The starting design was an antibody Fv that sat across the C-terminal end of the bacterial ribonuclease P protein component. Its structures, like every outcome below, were computed predictions and were not measured in a laboratory.

Target: MLPRGNRLTSKRDFERVKQKGTLFNKGSIGLSVYNRGDQKPTRVGIIVSLKVSKKAVDRNKIKRMIRESIRRKLDSFKKGYDIVFLTKTSIIDKDSKSVDGNIANLLERGGLVEK

Starting design: VH: EVQLQESGPSLVKPSQTLSLTCSVTGDSISNQKWSWIRKFPGNKLEYMGYIKRKDKKYYHPSLKSRISITRDTSKNQYYLQLNSVTTEDTATYYCASLTRGVWGAGTTVTVSS VL: DIVLTQSPATLSVTPGDSVSLSCRASQSVDDYLHWYQQKSHESPRLLIKYITERHSGIPSRFSGSGSGTDFTLSINSVETEDFGMYFCQQSESDPYTFGGGTKLEIK

Predicted starting complex, target first:
Amino acid sequence: MLPRGNRLTSKRDFERVKQKGTLFNKGSIGLSVYNRGDQKPTRVGIIVSLKVSKKAVDRNKIKRMIRESIRRKLDSFKKGYDIVFLTKTSIIDKDSKSVDGNIANLLERGGLVEK
Amino acid sequence: EVQLQESGPSLVKPSQTLSLTCSVTGDSISNQKWSWIRKFPGNKLEYMGYIKRKDKKYYHPSLKSRISITRDTSKNQYYLQLNSVTTEDTATYYCASLTRGVWGAGTTVTVSS
Amino acid sequence: DIVLTQSPATLSVTPGDSVSLSCRASQSVDDYLHWYQQKSHESPRLLIKYITERHSGIPSRFSGSGSGTDFTLSINSVETEDFGMYFCQQSESDPYTFGGGTKLEIK
Repeated sequence: MLPRGNRLTSKRDFERVKQKGTLFNKGSIGLSVYNRGDQKPTRVGIIVSLKVSKKAVDRNKIKRMIRESIRRKLDSFKKGYDIVFLTKTSIIDKDSKSVDGNIANLLERGGLVEK
Repeated sequence: EVQLQESGPSLVKPSQTLSLTCSVTGDSISNQKWSWIRKFPGNKLEYMGYIKRKDKKYYHPSLKSRISITRDTSKNQYYLQLNSVTTEDTATYYCASLTRGVWGAGTTVTVSS
Repeated sequence: DIVLTQSPATLSVTPGDSVSLSCRASQSVDDYLHWYQQKSHESPRLLIKYITERHSGIPSRFSGSGSGTDFTLSINSVETEDFGMYFCQQSESDPYTFGGGTKLEIK
């Protein structure tokens, strides 16, 4: 879905972002931002916990909503970051427009894009 | 590290065009939103407009007929033109990146005959 | 245009006092409410972004709170360098607007 160069994939890199990144929250979504300090493409990870839903179909639907919102904004991203989107249980009741608005807010606050 | 500095005339006659330059150092202006704000006597701040990625622009409706904001990415500068000025345009003019919280030092422009 | 009304217009205090500055919006600005300080002969300085987030380098004695239409900037134990003008600013909708300011002055 996202270009290969924009995917955060390793467990080690996910943990680094979660532990050392700066956390921003908006509605049902959190974003942790880690500055790598280089000029390589920004990499994106998405975590939807089992607390949101034990059904994989639900979690995959939520991941797709978040991924599509990110894909539409990738051309505007600053380079050099690893970022992880985190979800709260209330996201299961949110539609794609609400999710998109919250993602835009978080990306601006995290310094990844300008509104 | 990012710094902005305004330059231009300090005195402009009524009916003329006010032209200001903002010079930006420490970052490229190509991918960000760059604003003009002015502060009137009496401490009232007015957001005038911006230029951003792909030369997209926004102008305050009250100024739309006489304002122009442009840029030159090779010089890392952006510009304000305000046509047909009156004494009510007397203000300190700032260039800024509001989301970064970075402002120029400001330049006071007096409109007077 | 979204009107931001700040109160009081002037607040006279002694260093060491704790103070609260009010900003009220004419309609909801969600969390797109920011606070600036401007001292004499200086450009505005961003203090707080998105209601509660201190900007880099801002002392912890500055804090923000509120939601929707009612917002507060708090300064815990005012220091002599804190005197000056304080503005709220909204970025929820164009045109962005500023409050009329609160002057914090020495008693």

Numbering is sequential along each chain; binder residues are marked heavy or light, and all others belong to the target. The light chain covered a strand and a helix, with salt bridges from light Asp30 to Lys26, light Asp31 to Lys26 and Arg109, and light Glu53 to Arg109. Light Tyr32 and light Tyr50 hydrogen-bonded to Asn105 and Glu108, respectively. Heavy Gln32, heavy Lys33 and heavy Thr99 held the target's tail at Glu114 and Lys115, while heavy Arg53 reached Asp75. This design was the first reference, the best so far, on which mutations were made and judged.

The first trial evaluated light Asp31Thr with light Tyr32Phe, and the prediction was strongly unfavorable. Threonine lacked the charge that had paired with Lys26 and Arg109, and phenylalanine lacked the hydroxyl for bonding to Asn105. No reliable pose emerged, and either loss could have been responsible. The pair was dropped.

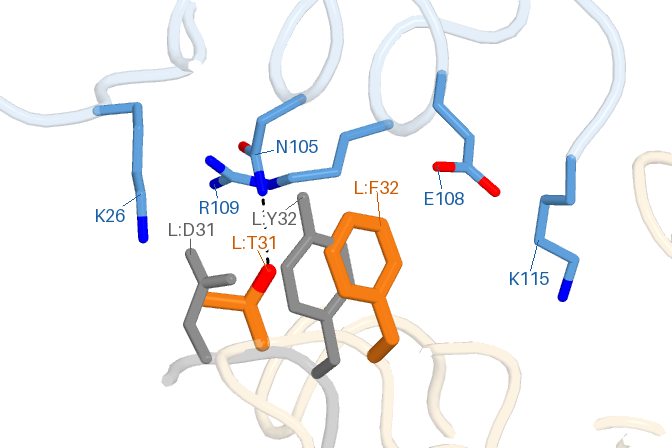
Light Asp31Thr and light Tyr32Phe near target Lys26, Asn105, Arg109 and Lys115, with old side chains gray, new ones orange and target residues blue. Only one of the repeated predictions is pictured each time, with dashes for its possible hydrogen bonds; the text counts only contacts that most of the models share.

Set against the reference, heavy Gln32Glu with heavy Lys33Glu was predicted to bind far worse and was discarded. The glutamine had rested on Glu114, and the lysine had donated a hydrogen bond to the Lys115 backbone. The variant could not be placed confidently, but new carboxylates would plausibly repel Glu114 and the chain terminus.

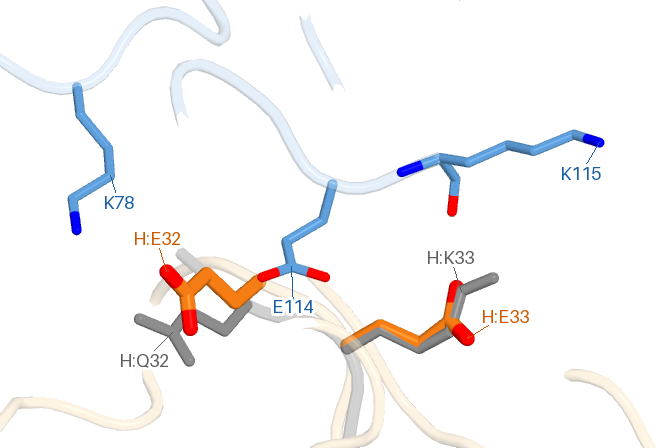
Heavy Gln32Glu and heavy Lys33Glu, overlaid on the earlier pose, with target Lys78, Glu114 and Lys115.

Heavy Gln32Asn with heavy Thr99Arg was flagged as probably indistinguishable from the reference in predicted binding. Asparagine still lay against Glu114. Arginine exchanged threonine's hydrogen bond to Glu114 for bonds to the Gly111 and Val113 backbones, but brought positive charge near Lys78, perhaps cancelling the benefit. The reference stood.

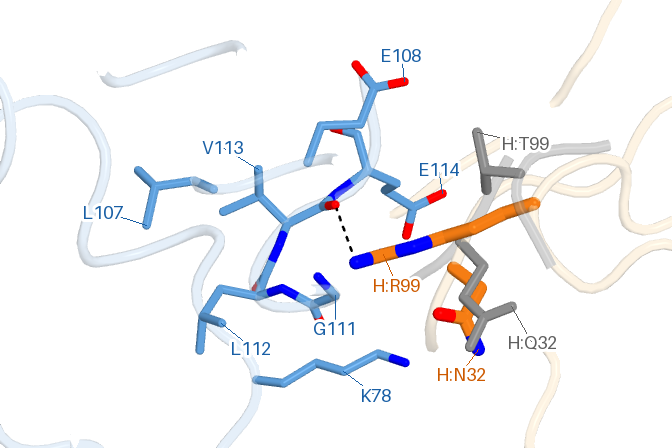
Heavy Gln32Asn and heavy Thr99Arg with target Lys78, Gly111, Val113 and Glu114.

The complex bearing heavy Asn31Val and light Asp30Trp was predicted to be much looser, and neither mutation was kept. The asparagine had only grazed Glu114, whereas the aspartate had paired with Lys26. Replacing that charge with a bulky ring seemed the likelier cause, although no dependable structure supported the inference.

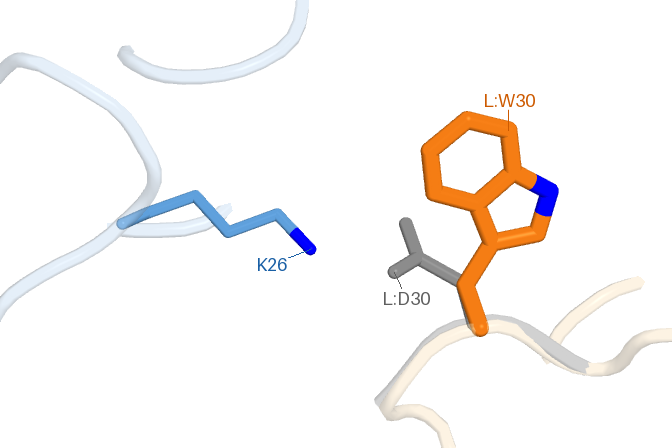
Light Asp30Trp, overlaid on the earlier pose, beside target Lys26.

Light Tyr32Asn with light Ser91Leu gave a far worse predicted binder, which was set aside. Tyrosine had spanned Asn105 and Lys115, and the serine backbone had bonded to Lys115. The new contacts were uncertain; asparagine may have been too short, or leucine too large.

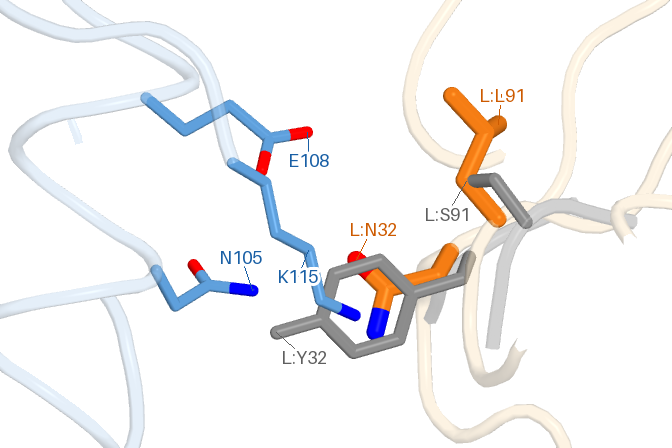
Light Tyr32Asn and light Ser91Leu, overlaid on the earlier pose, with target Asn105, Glu108 and Lys115.

Heavy Lys33Arg and light Glu92Gln were evaluated next, and the prediction was favorable. Arginine kept the hydrogen bond to the Lys115 backbone and added packing against that residue, as its broad guanidinium group might allow. The light-chain glutamate had scarcely reached Lys115, and glutamine made no lasting contact. Elsewhere, heavy Arg100 gained a salt bridge to Glu114. Credit could not be divided, and both mutations entered the reference.

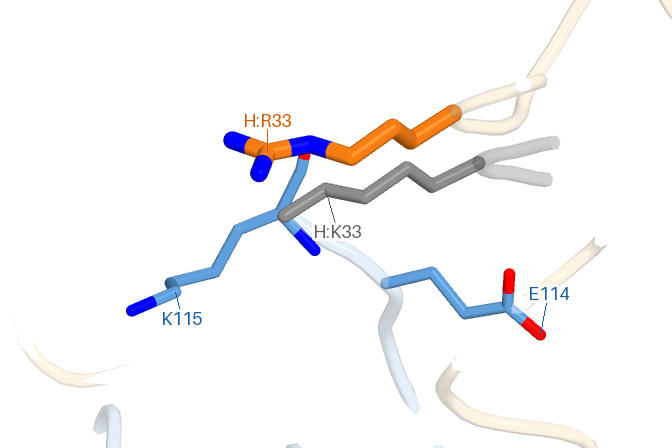
Heavy Lys33Arg beside target Glu114 and Lys115.

Against this new reference, heavy Thr99Arg with light Ile51Thr was computed to be about equivalent and was not adopted. Arginine leaned on Gly111 in place of threonine's hydrogen bond and packing with Glu114, apparently an even exchange. Light position 51 had no consistent target contact in either form.

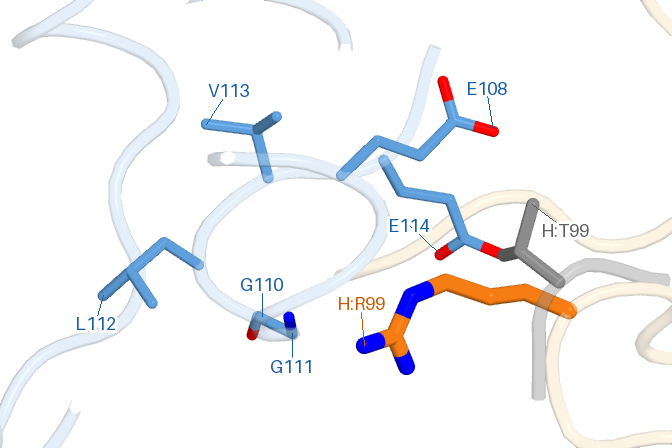
Heavy Thr99Arg with target Glu108, Gly111, Val113 and Glu114.

Heavy Asn31Gln with light Tyr50Phe was marked as probably no different in predicted affinity. Glutamine brushed Asp75, where asparagine had made no regular contact. Phenylalanine lost the hydrogen bond to Glu108 but still lay against Glu108 and Arg109, suggesting that the hydroxyl was dispensable. Light Glu53 lost its packing against Phe24. The reference was unchanged.

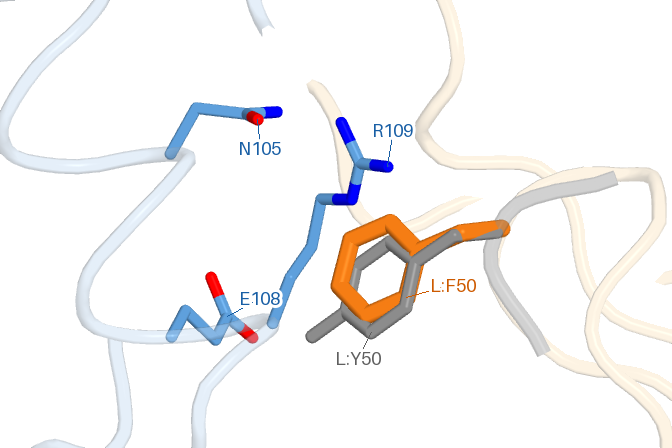
Light Tyr50Phe with target Asn105, Glu108 and Arg109.

The complex carrying heavy Gln32Arg and light Tyr32Glu was modelled as far looser, and the pair was dropped. Glutamine had contacted Glu114, while tyrosine had both bonded to and rested on Asn105. Without a trustworthy pose, loss of the ring and repulsion between the new arginine and Lys78 remained only possible explanations.

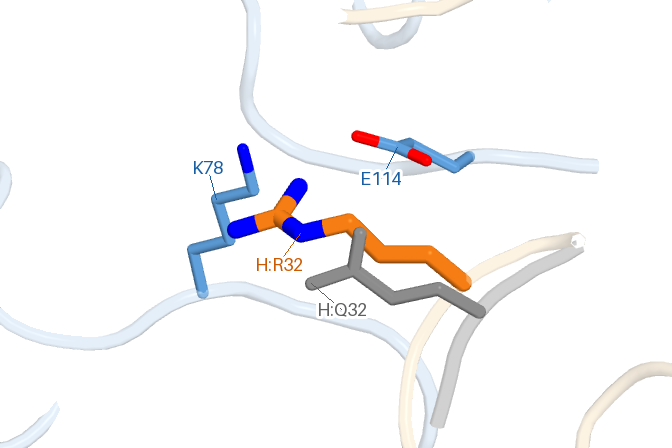
Heavy Gln32Arg, overlaid on the earlier pose, with target Lys78 and Glu114.

Heavy Arg33Leu with heavy Arg100Glu made a much weaker predicted binder, with no settled pose, and was discarded. Leucine could not supply the side-chain hydrogen bond to Lys115, and glutamate reversed the charge that had paired with Glu114. Any relief of the repulsion between heavy Arg100 and Lys78 was apparently outweighed.

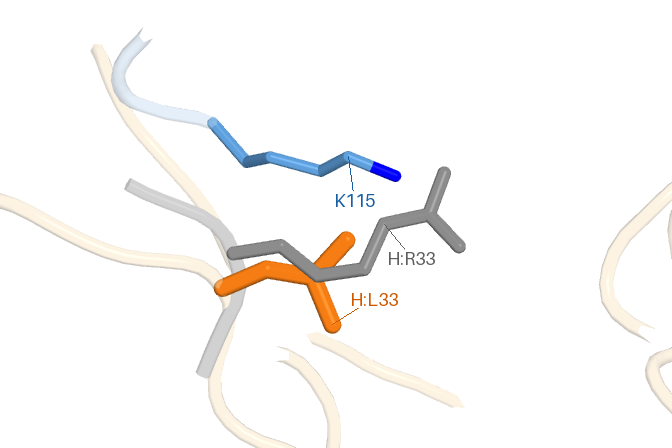
Heavy Arg33Leu beside target Lys115.

When heavy Arg33Ala and light Glu53Leu were assessed, the prediction was strongly unfavorable, and the reference stayed. Alanine removed the side chain holding Lys115. Leucine might have preserved glutamate's packing against Phe24, but not its salt bridge to Arg109. The pose was too uncertain to distinguish these effects.

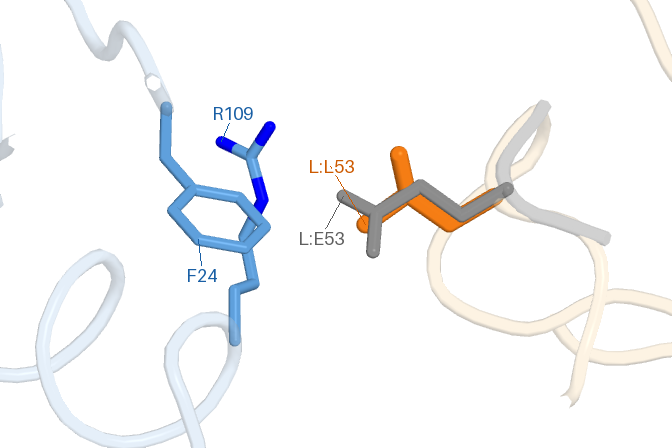
Light Glu53Leu, overlaid on the earlier pose, with target Phe24 and Arg109.

Compared with the reference, heavy Asn31Gln with heavy Gln32Leu was predicted to bind better. Heavy position 31, previously unengaged, now lay against Lys78 and hydrogen-bonded to the Lys79 backbone. Leucine extended the packing from Glu114 to Val113 and Lys78, whose hydrocarbon portions plausibly suited it. Heavy Asp27 gained a salt bridge to Lys78, though heavy Arg100 lost its bridge to Glu114 and light Glu53 its packing against Phe24. The same glutamine had accompanied no gain earlier, so its new contacts may have depended on the leucine. Both were carried forward.

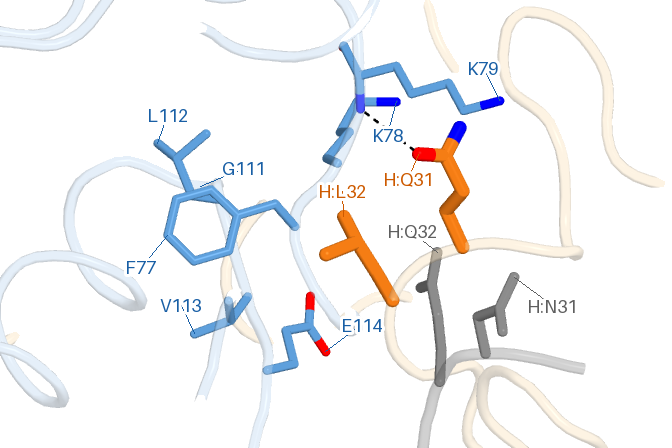
Heavy Asn31Gln and heavy Gln32Leu with target Lys78, Lys79, Val113 and Glu114.

Heavy Gln31Asn with light Glu53Phe was flagged as far looser in predicted binding and was not retained. The shorter amide may have fallen short of Lys78 and Lys79, and phenylalanine could not form the salt bridge to Arg109. No credible pose was available to check either idea.

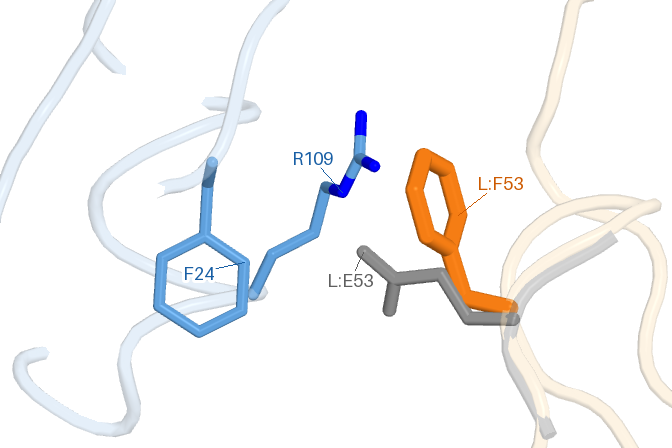
Light Glu53Phe, overlaid on the earlier pose, with target Phe24 and Arg109.

The complex with heavy Thr99Ser and light Asp31Arg was expected to be much looser than the reference, which stood. Serine trimmed a side chain that had rested on Glu114, while arginine put positive charge where aspartate had joined Lys26 and Arg109. Repulsion was the likelier explanation, although the variant could not be positioned reliably.

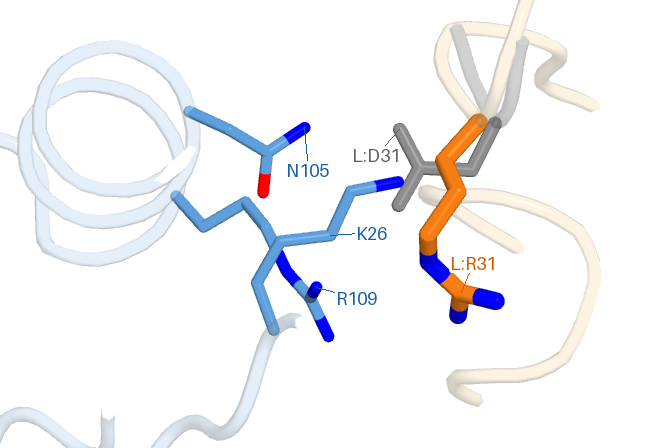
Light Asp31Arg, overlaid on the earlier pose, with target Lys26, Asn105 and Arg109.

Heavy Leu32Gly with heavy Arg33Thr yielded a worse predicted binder and was dropped. Threonine preserved the bond to the Lys115 backbone and bonded to Glu114 through its own backbone. Light Asp94 and light Tyr96 also engaged Lys115, and heavy Arg100 regained Glu114. Glycine, however, gave up leucine's packing, and heavy Asp27 and heavy Gln31 lost their hold on the Lys78–Lys79 loop. Extra bonds to the tail apparently did not compensate.

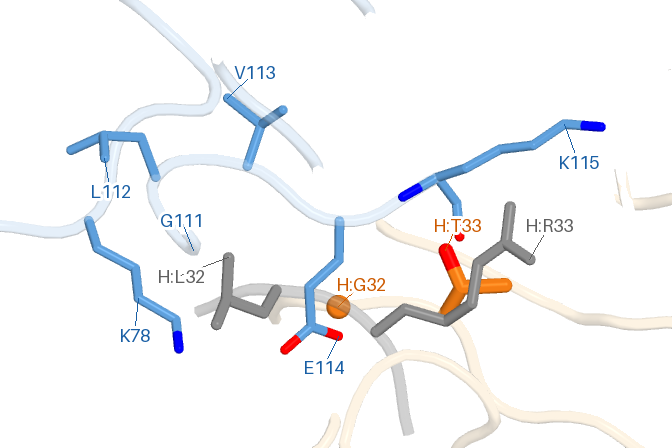
Heavy Leu32Gly and heavy Arg33Thr with target Lys78, Val113, Glu114 and Lys115.

Heavy Arg53Glu and light Tyr50Phe were evaluated together, and the prediction was favorable. Arginine had formed a salt bridge and a hydrogen bond with Asp75 and touched Ser76; glutamate settled on Ser76 and hydrogen-bonded to it. Phenylalanine again kept its packing without the bond to Glu108, and heavy Lys52 gained a bond to the Glu114 backbone. The earlier neutral trial containing light Tyr50Phe pointed toward the charge reversal without isolating it, and the contacts did not fully explain the gain. Both mutations were kept.

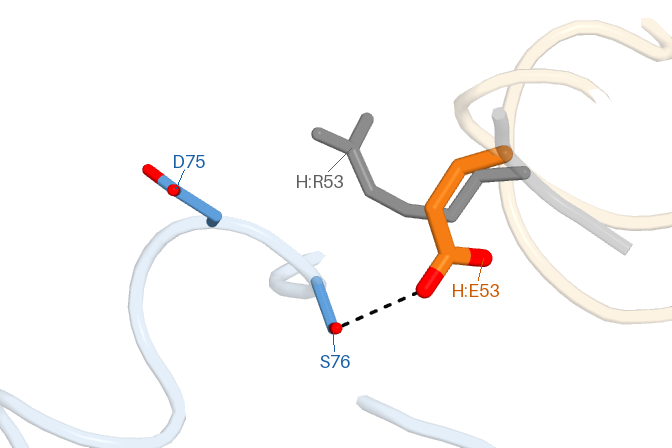
Heavy Arg53Glu beside target Asp75 and Ser76.

This design was the best overall and was predicted to bind far better than the start. It carried heavy Asn31Gln, Gln32Leu, Lys33Arg and Arg53Glu, together with light Tyr50Phe and Glu92Gln.

Final design: VH: EVQLQESGPSLVKPSQTLSLTCSVTGDSISQLRWSWIRKFPGNKLEYMGYIKEKDKKYYHPSLKSRISITRDTSKNQYYLQLNSVTTEDTATYYCASLTRGVWGAGTTVTVSS VL: DIVLTQSPATLSVTPGDSVSLSCRASQSVDDYLHWYQQKSHESPRLLIKFITERHSGIPSRFSGSGSGTDFTLSINSVETEDFGMYFCQQSQSDPYTFGGGTKLEIK

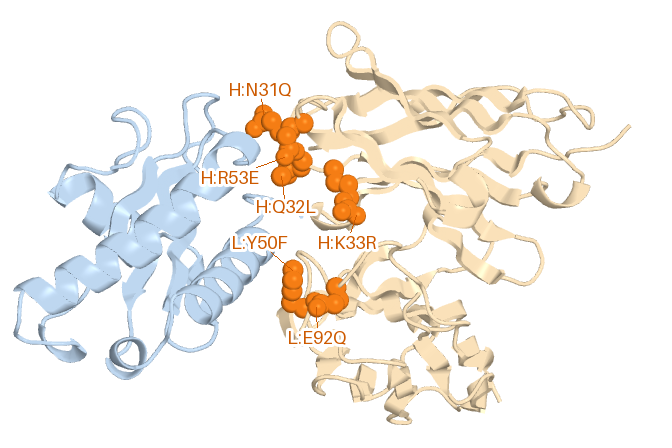
The whole final complex, with the target pale blue, the binder pale orange and side chains that differ from the start as orange spheres.

On the light chain, the predictions favored acidic side chains at positions 30, 31 and 53, facing target Lys26 and Arg109. They also favored rings against the helix: tyrosine at light 32, and either tyrosine or phenylalanine at light 50. On the heavy chain, they favored glutamine at 31 with leucine at 32, linking the target's Lys78–Lys79 loop to Val113 and Glu114. The preferred design also had a hydrogen-bond donor, arginine, at heavy 33 for the Lys115 backbone, and glutamate at heavy 53 beside Ser76.

The changes to avoid were removing or reversing those light-chain charges, replacing light Tyr32, placing acids at heavy 32, 33 or 100 near the tail, shrinking heavy 32 to glycine, and making heavy 33 nonpolar. Arginine at heavy 99 brought no evident benefit. Because every trial paired its mutations, these preferences remained inferences from predicted combinations.